# Binding an acidic strand and a cysteine loop

An exposed strand is an awkward thing to grip. Its backbone and charged side chains are comfortable in water, and a binder must repay whatever hydration it takes away. The CPXCG motif-containing cysteine-rich protein from Halomonadaceae poses this problem with an acidic strand that leads into a short loop flanked by cysteines.

Target sequence: MHEEMLNSLAVHCPYCSTAFDLLVDASQGSHQTWEDCPRCCAPIQVRVEVAADDGESVEVTLGRDDEVV

Starting binder sequence: SNHLAGFSPAALFLYMRHKDEILRINRRVAARLAAEHGLSRDEERALYRRVRDEVHRLIAEGRFSVERMEEQAERLTRRLAAIVLAARQ

The two are predicted to dock like this:
Amino acid sequence: MHEEMLNSLAVHCPYCSTAFDLLVDASQGSHQTWEDCPRCCAPIQVRVEVAADDGESVEVTLGRDDEVV
Amino acid sequence: SNHLAGFSPAALFLYMRHKDEILRINRRVAARLAAEHGLSRDEERALYRRVRDEVHRLIAEGRFSVERMEEQAERLTRRLAAIVLAARQ
Repeated sequence: MHEEMLNSLAVHCPYCSTAFDLLVDASQGSHQTWEDCPRCCAPIQVRVEVAADDGESVEVTLGRDDEVV
Repeated sequence: SNHLAGFSPAALFLYMRHKDEILRINRRVAARLAAEHGLSRDEERALYRRVRDEVHRLIAEGRFSVERMEEQAERLTRRLAAIVLAARQ
């Protein structure tokens, strides 16, 4: 995995609403991963969607650990 | 706003390659030790934060063992849980 495939996205914690920058690895294509909130440390589910059509679009959906994402 | 600030490129590569496993193990061990010691939800979260911060320090210092992740996390978490319990007084 090379650093040039990492995307930085501005997001908000689904628990405490703090804004933070999320690093995602778009080279894996669409996938699901975990992240910790940098403020409240709660576990965040992350669904990463990589659009194949333009090859550059990365979108994320965040959820609490008990949500379906 | 990035808790990975200060990682060298090598440390960042190692972390991102193993992130899901690192987080899963740290949470599992923290949850188990919290249950063993009757920690509240807030205390378990504090324990996990301490474990995460220490694991990140080990990665940044090149002292994190990919081959022995679970053993390393277990030892670390037990030490940190003892500190948290001692501070309850």

All structures and binding effects here are predictions, not measurements, and may be mistaken.

The binder is a helical miniprotein of 89 residues. Its first helix lies along target T33 to D36 and also reaches target L6 and L23, while its second helix faces the region of target R39 to C41. Each round edits the best design so far and is compared with it, and edits carry forward only when they improve on it.

## The strand and its margins

Round 1 changes H to F at position 3 and L to T at position 23. Binder H3, in the opening loop, grazes target E35 and P38, and binder L23, in helix 1, rests against target E35. The variant underperforms in silico. No reliable pose emerges. Threonine may cover the strand less well than leucine, though either edit could be responsible.

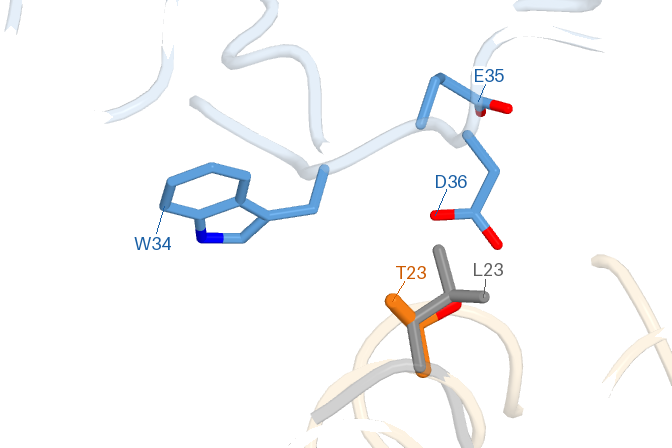
L to T at position 23 beside target W34, E35 and D36, with the old side chain gray, the new one orange and target residues blue. Throughout, dashed lines are the polar contacts of just the one model drawn; the description keeps to bonds found in a majority of the models.

Round 2 makes three edits in helix 1: M to Y at position 16, R to F at position 17 and R to V at position 27. Binder M16 touches target L6 and L23, while R17 has no stable partner. Binder R27 forms a salt bridge with target D36, hydrogen bonds to the C41 backbone and lies against P43. Computed binding goes down. The binder's placement becomes uncertain, and one plausible cause is that valine has neither the reach nor the charge of arginine.

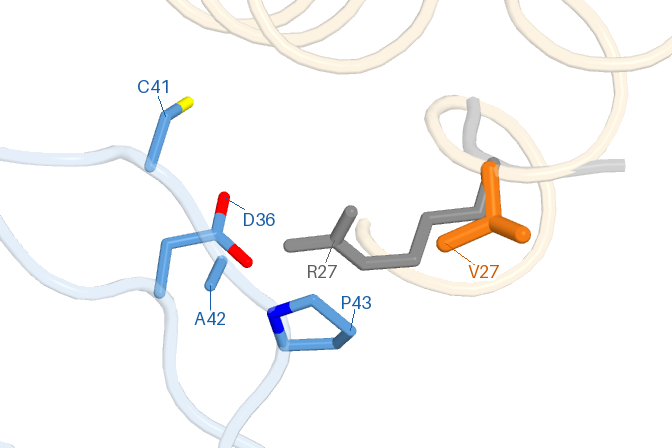
R to V at position 27, overlaid on the earlier pose, with target D36, C41 and P43.

Round 3 changes H to V at position 3 and R to V at position 52, in helix 2. Binder H3 skims target E35 and P38, and R52 skims target D36, C37, P38 and C41. The score is about level, so neither edit is kept. Binder V3 has no lasting contact, and V52 only brushes target D36. Elsewhere, binder S1 gains a backbone-to-backbone hydrogen bond with target D21, and binder L23 meets target D36. The replaced side chains probably contribute little at this stage.

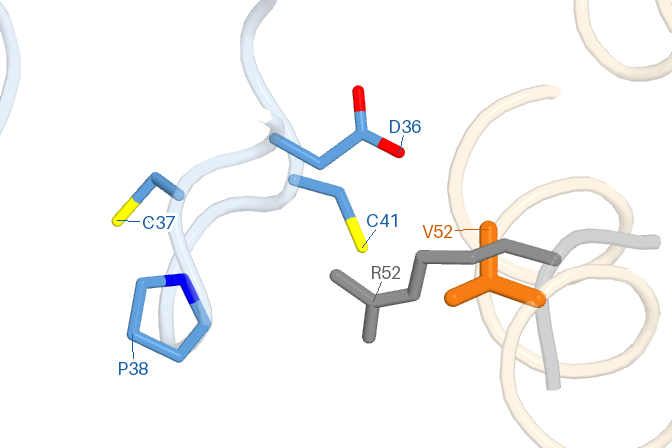
R to V at position 52 near target D36, C37, P38 and C41.

Round 4 changes K to L at position 19. This helix 1 lysine hydrogen bonds to target T33 and the W34 backbone, and forms a salt bridge with E35. The variant is far inferior by the score. It cannot be placed with confidence. A leucine side chain can neither donate a hydrogen bond nor pair with an acid, which likely explains the loss.

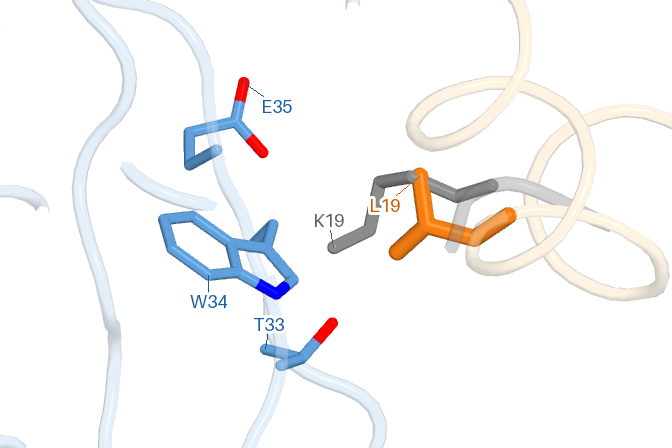
K to L at position 19, overlaid on the earlier pose, with target T33, W34 and E35.

Round 5 changes R to L at position 24, a helix 1 site with no consistent target contact. Computed binding goes up, and this becomes the best design so far. The leucine also lacks a steady partner, although neighboring binder L23 gains contact with target D36. It may help seat the helix, but its own contacts do not explain the gain.

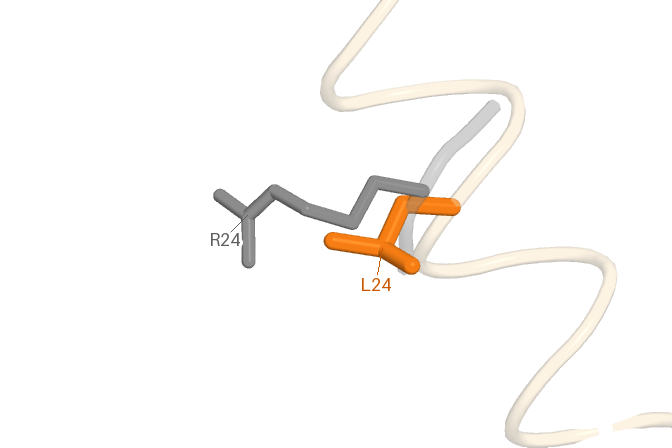
R to L at position 24, with no target residue near enough to draw.

## Where the strand meets the cysteine loop

Round 6 changes R to W at position 45, where helix 2 lightly touches target C40. The variant underperforms badly in silico. No dependable complex is predicted. So faint a contact explains little, but a rigid ring may fit poorly here, or the positive charge may matter near an acidic target.

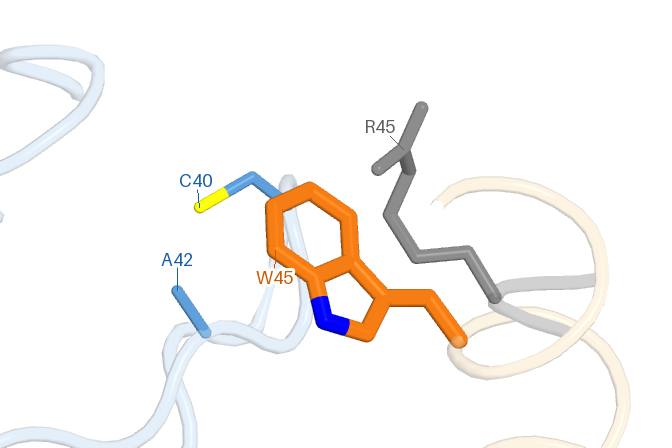
R to W at position 45 beside target C40 and A42.

Round 7 changes L to R at position 23, where the binder's leucine now lies across target W34, E35 and D36. Computed binding goes down sharply. Yet the arginine hydrogen bonds to the target's W34 backbone, and both touches E35 and forms a salt bridge with it. These bonds may not repay the cost of dehydrating a charge and losing leucine's broader coverage.

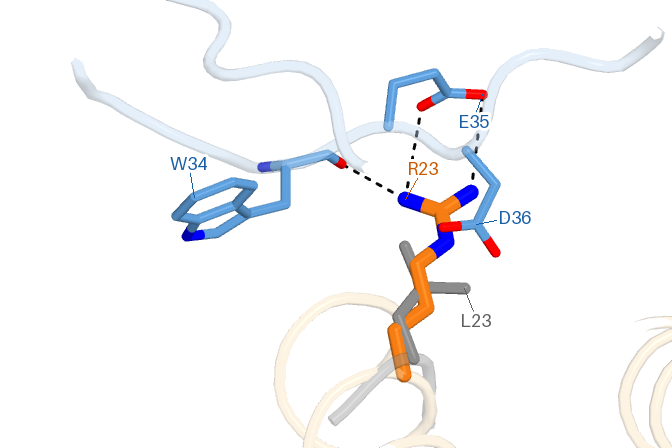
L to R at position 23 against target W34, E35 and D36.

Round 8 changes R to P at position 27, Y to L at position 48 and R to K at position 49. Binder R27 engages target D36, C41 and P43. In helix 2, Y48 hydrogen bonds to target D36 and leans on D36 and C41, while R49 bonds to the target's R39 backbone and touches C41. By the score, the result is far inferior. The pose is unresolved. Proline may distort helix 1, and leucine lacks tyrosine's hydroxyl, but the effects cannot be separated.

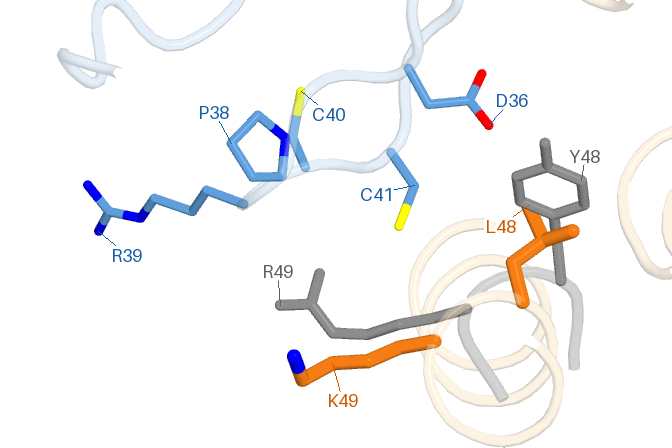
R to K at position 49 and Y to L at position 48, overlaid on the earlier pose, with target D36, R39 and C41.

Round 9 changes L to R at position 23, Y to R at position 48 and R to M at position 52. Binder L23 covers target W34 to D36, Y48 meets target D36 and C41, and R52 now hydrogen bonds to the target's C37 backbone. The variant greatly underperforms in silico. Its contacts cannot be assigned, though round 7 suggests that the edit at position 23 could suffice for the loss.

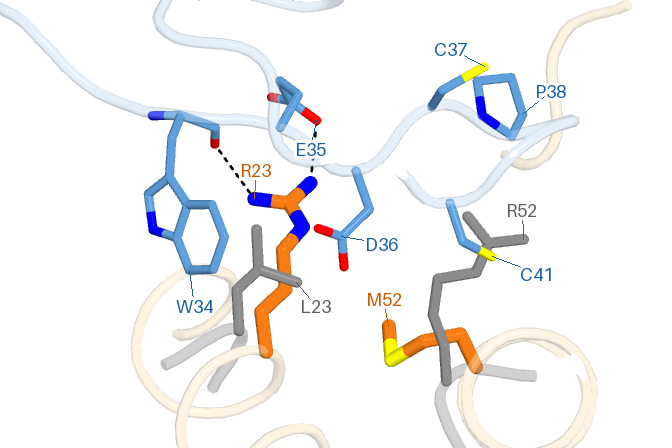
L to R at position 23 and R to M at position 52, with target W34 through P38.

Round 10 changes F to V at position 13, Y to K at position 15 and R to K at position 52. In helix 1, F13 touches target M1 and Y15 grazes target E35; binder R52 bonds to the target's C37 backbone. Computed binding goes down steeply. No clear pose remains to show why. Losing the aromatic rings or shortening the side chain at position 52 could each contribute.

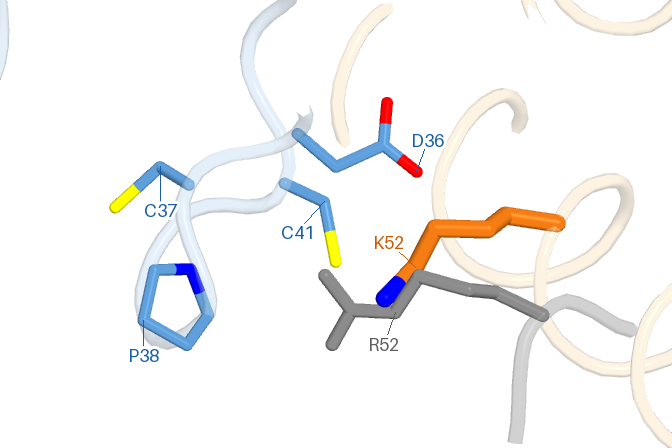
R to K at position 52 near target D36, C37, P38 and C41.

## The surface around target D36 and P43

Round 11 changes S to K at position 1, R to V at position 27 and R to I at position 49. The backbone of binder S1 bonds to target D21, R27 engages target D36, C41 and P43, and R49 meets target R39 and C41. The score marks this variant as far inferior. It has no trustworthy placement, perhaps because valine and isoleucine cannot replace the arginines' hydrogen bonds to the target backbone.

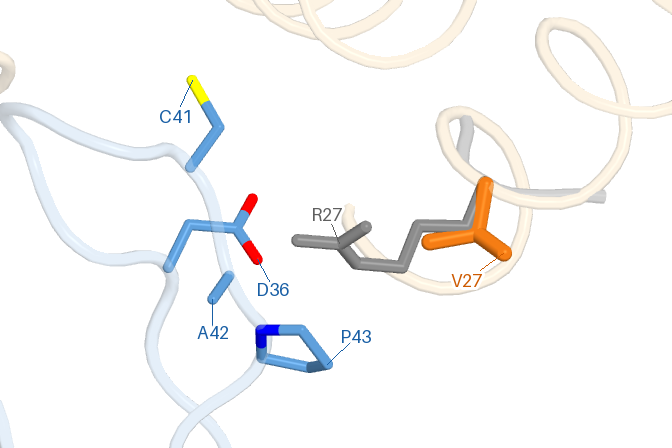
R to V at position 27, superimposed on the earlier pose, near target D36, C41 and P43.

Round 12 changes R to E at position 27, Y to L at position 48 and R to L at position 49. Together the old residues hold target D36, R39, C41 and P43. In silico, the variant underperforms by a wide margin. The modelled arrangement is unreliable. Glutamate may repel target D36, while the leucines remove hydrogen bond donors.

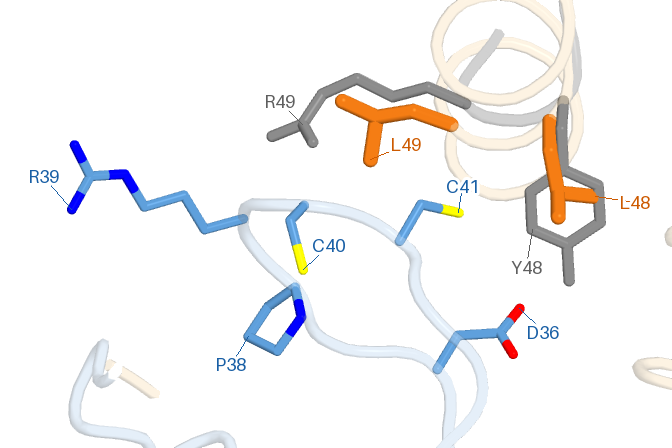
R to L at position 49 and Y to L at position 48, with target D36, R39 and C41.

Round 13 changes Y to L at position 15 and R to Y at position 27. Binder Y15 brushes target E35, and R27 spans target D36, C41 and P43. Computed binding goes far down. The prediction settles on no firm pose. Tyrosine may not make up for the lost salt bridge, although the edit at position 15 could share the blame.

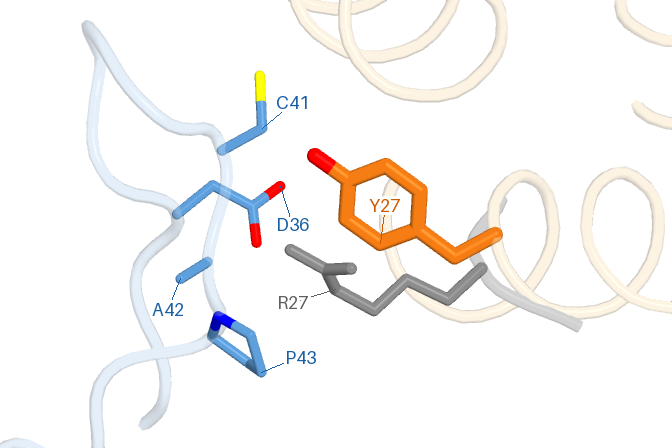
R to Y at position 27, overlaid on the earlier pose, with target D36, C41 and P43.

Round 14 changes F to R at position 13 and R to W at position 27. Binder F13 rests on target M1, and R27 again spans target D36, C41 and P43. The variant is superior by the score, and both edits carry forward. Binder R13 has no stable contact, but W27 spreads over target W34, E35, D36 and P43. Binder D20 gains contact with target W34, R52 gains a salt bridge with target D36, and M16 loses contact with target V24. The broad indole plausibly supplies packing while R52 takes over the charge pairing, though neither edit is tested alone.

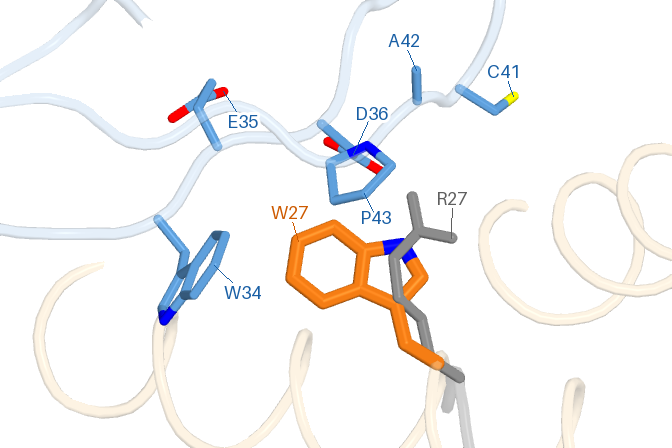
R to W at position 27 among target W34, E35, D36 and P43.

## The binder's helices along the strand and loop

Round 15 changes L to R at position 23, R to M at position 52 and A to L at position 73. Binder L23 covers target W34 to D36, R52 bonds to target D36 and the C37 backbone, and A73 in helix 3 has no regular target contact. Computed binding goes down heavily. The pose is uncertain. Arginine at position 23 is again suspect, and methionine cannot maintain the salt bridge.

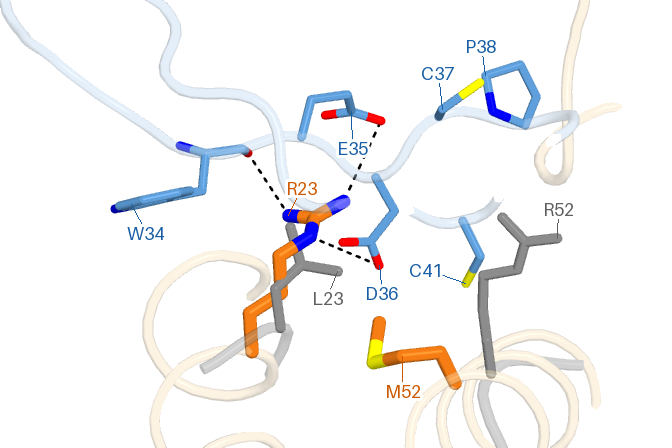
L to R at position 23 and R to M at position 52 beside target W34 through P38.

Round 16 changes W to H at position 27, R to A at position 45 and Y to W at position 48. Binder W27 covers target W34 to D36 and P43, R45 now lies against target C40 and C41, and Y48 meets target D36 and C41. This combination is far inferior by the score. No convincing complex appears. Histidine and alanine offer less surface, and the new tryptophan may crowd the loop.

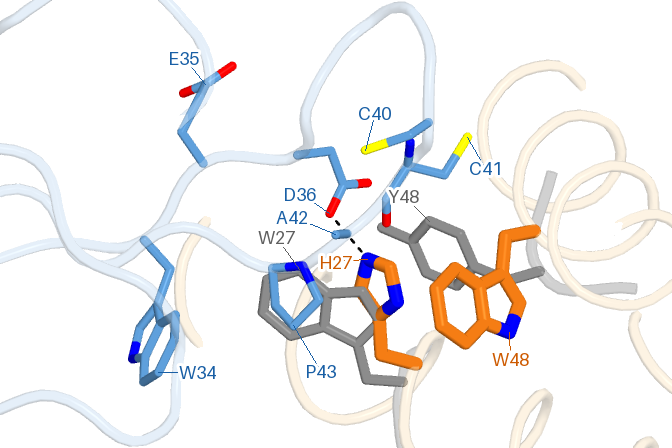
W to H at position 27 and Y to W at position 48, with target W34, D36, C41 and P43.

Round 17 changes D to F at position 20 and R to E at position 52. Binder D20, in helix 1, nestles against target T33 and W34, hydrogen bonding to T33 and the W34 backbone. Binder R52 bonds to target D36 and C37. The variant severely underperforms in silico. Its position on the target is undetermined. Phenylalanine cannot keep aspartate's hydrogen bonds, and glutamate may repel target D36, so either could be costly.

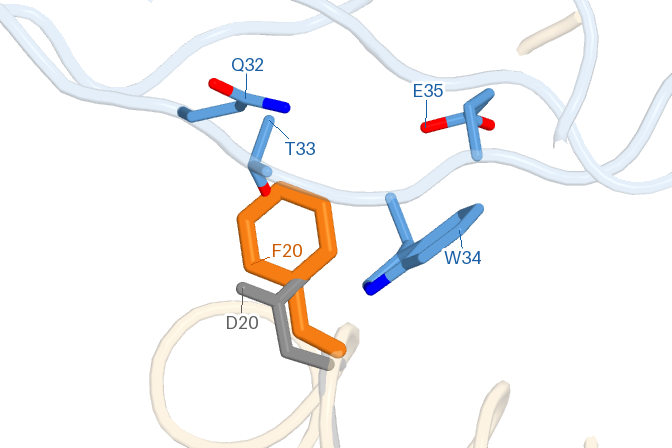
D to F at position 20, overlaid on the earlier pose, with target Q32 through E35.

Round 18 changes E to R at position 36, Y to R at position 48 and L to H at position 80. Binder E36 in helix 1 and L80 in helix 3 have no persistent target contacts, while Y48 bonds to target D36 and touches D36 and C41. Computed binding goes up, and all three edits are kept. Binder R48 hydrogen bonds to the target's C41 backbone, while R36 and H80 remain without steady partners. The new bond or the added positive charge may help, but no single edit can be credited. The loss in round 9, which also carries R48, probably owes more to its other edits.

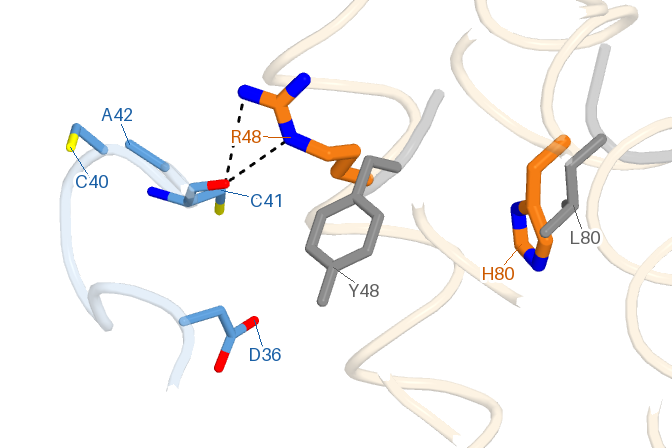
Y to R at position 48 and L to H at position 80, with target D36, C40, C41 and A42.

## The whole interface

The best design overall comes from round 18. It has a confidently predicted interface and far outperforms the start in silico. Its new residues are R13, L24, W27, R36, R48 and H80, and in this model L24 touches target W34.

Final binder sequence: SNHLAGFSPAALRLYMRHKDEILLINWRVAARLAARHGLSRDEERALRRRVRDEVHRLIAEGRFSVERMEEQAERLTRRHAAIVLAARQ

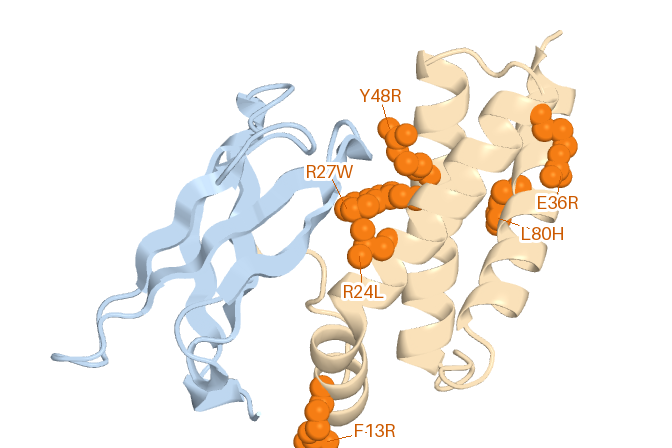
The final complex, with the target pale blue, the binder pale orange and side chains that differ from the start as orange spheres.

Along the target's strand, the predictions favor polar anchors next to nonpolar cover. Binder K19 and D20 supply hydrogen bonds to target T33 and W34, with K19 also pairing with target E35. Leucine at binder position 23 and tryptophan at 27 cover target W34 to D36, supported by leucine at 24. Farther along, hydrophobic binder L12 and M16 meet target L6.

Around the cysteine loop, the predictions favor long, positive side chains. Binder R45 rests against target C40 and C41, while R48, R49 and R52 bond to the target backbone, and R52 also pairs with target D36.

The clearest things to avoid, each tested alone, are leucine at binder position 19, arginine at 23 and tryptophan at 45. Combined edits argue less directly against a bulky nonpolar residue at 20, aliphatic residues at 49 and acids at 27 or 52. Positive charge appears to suit this target where it reaches an acid or the backbone, but a new salt bridge alone does not ensure stronger predicted binding.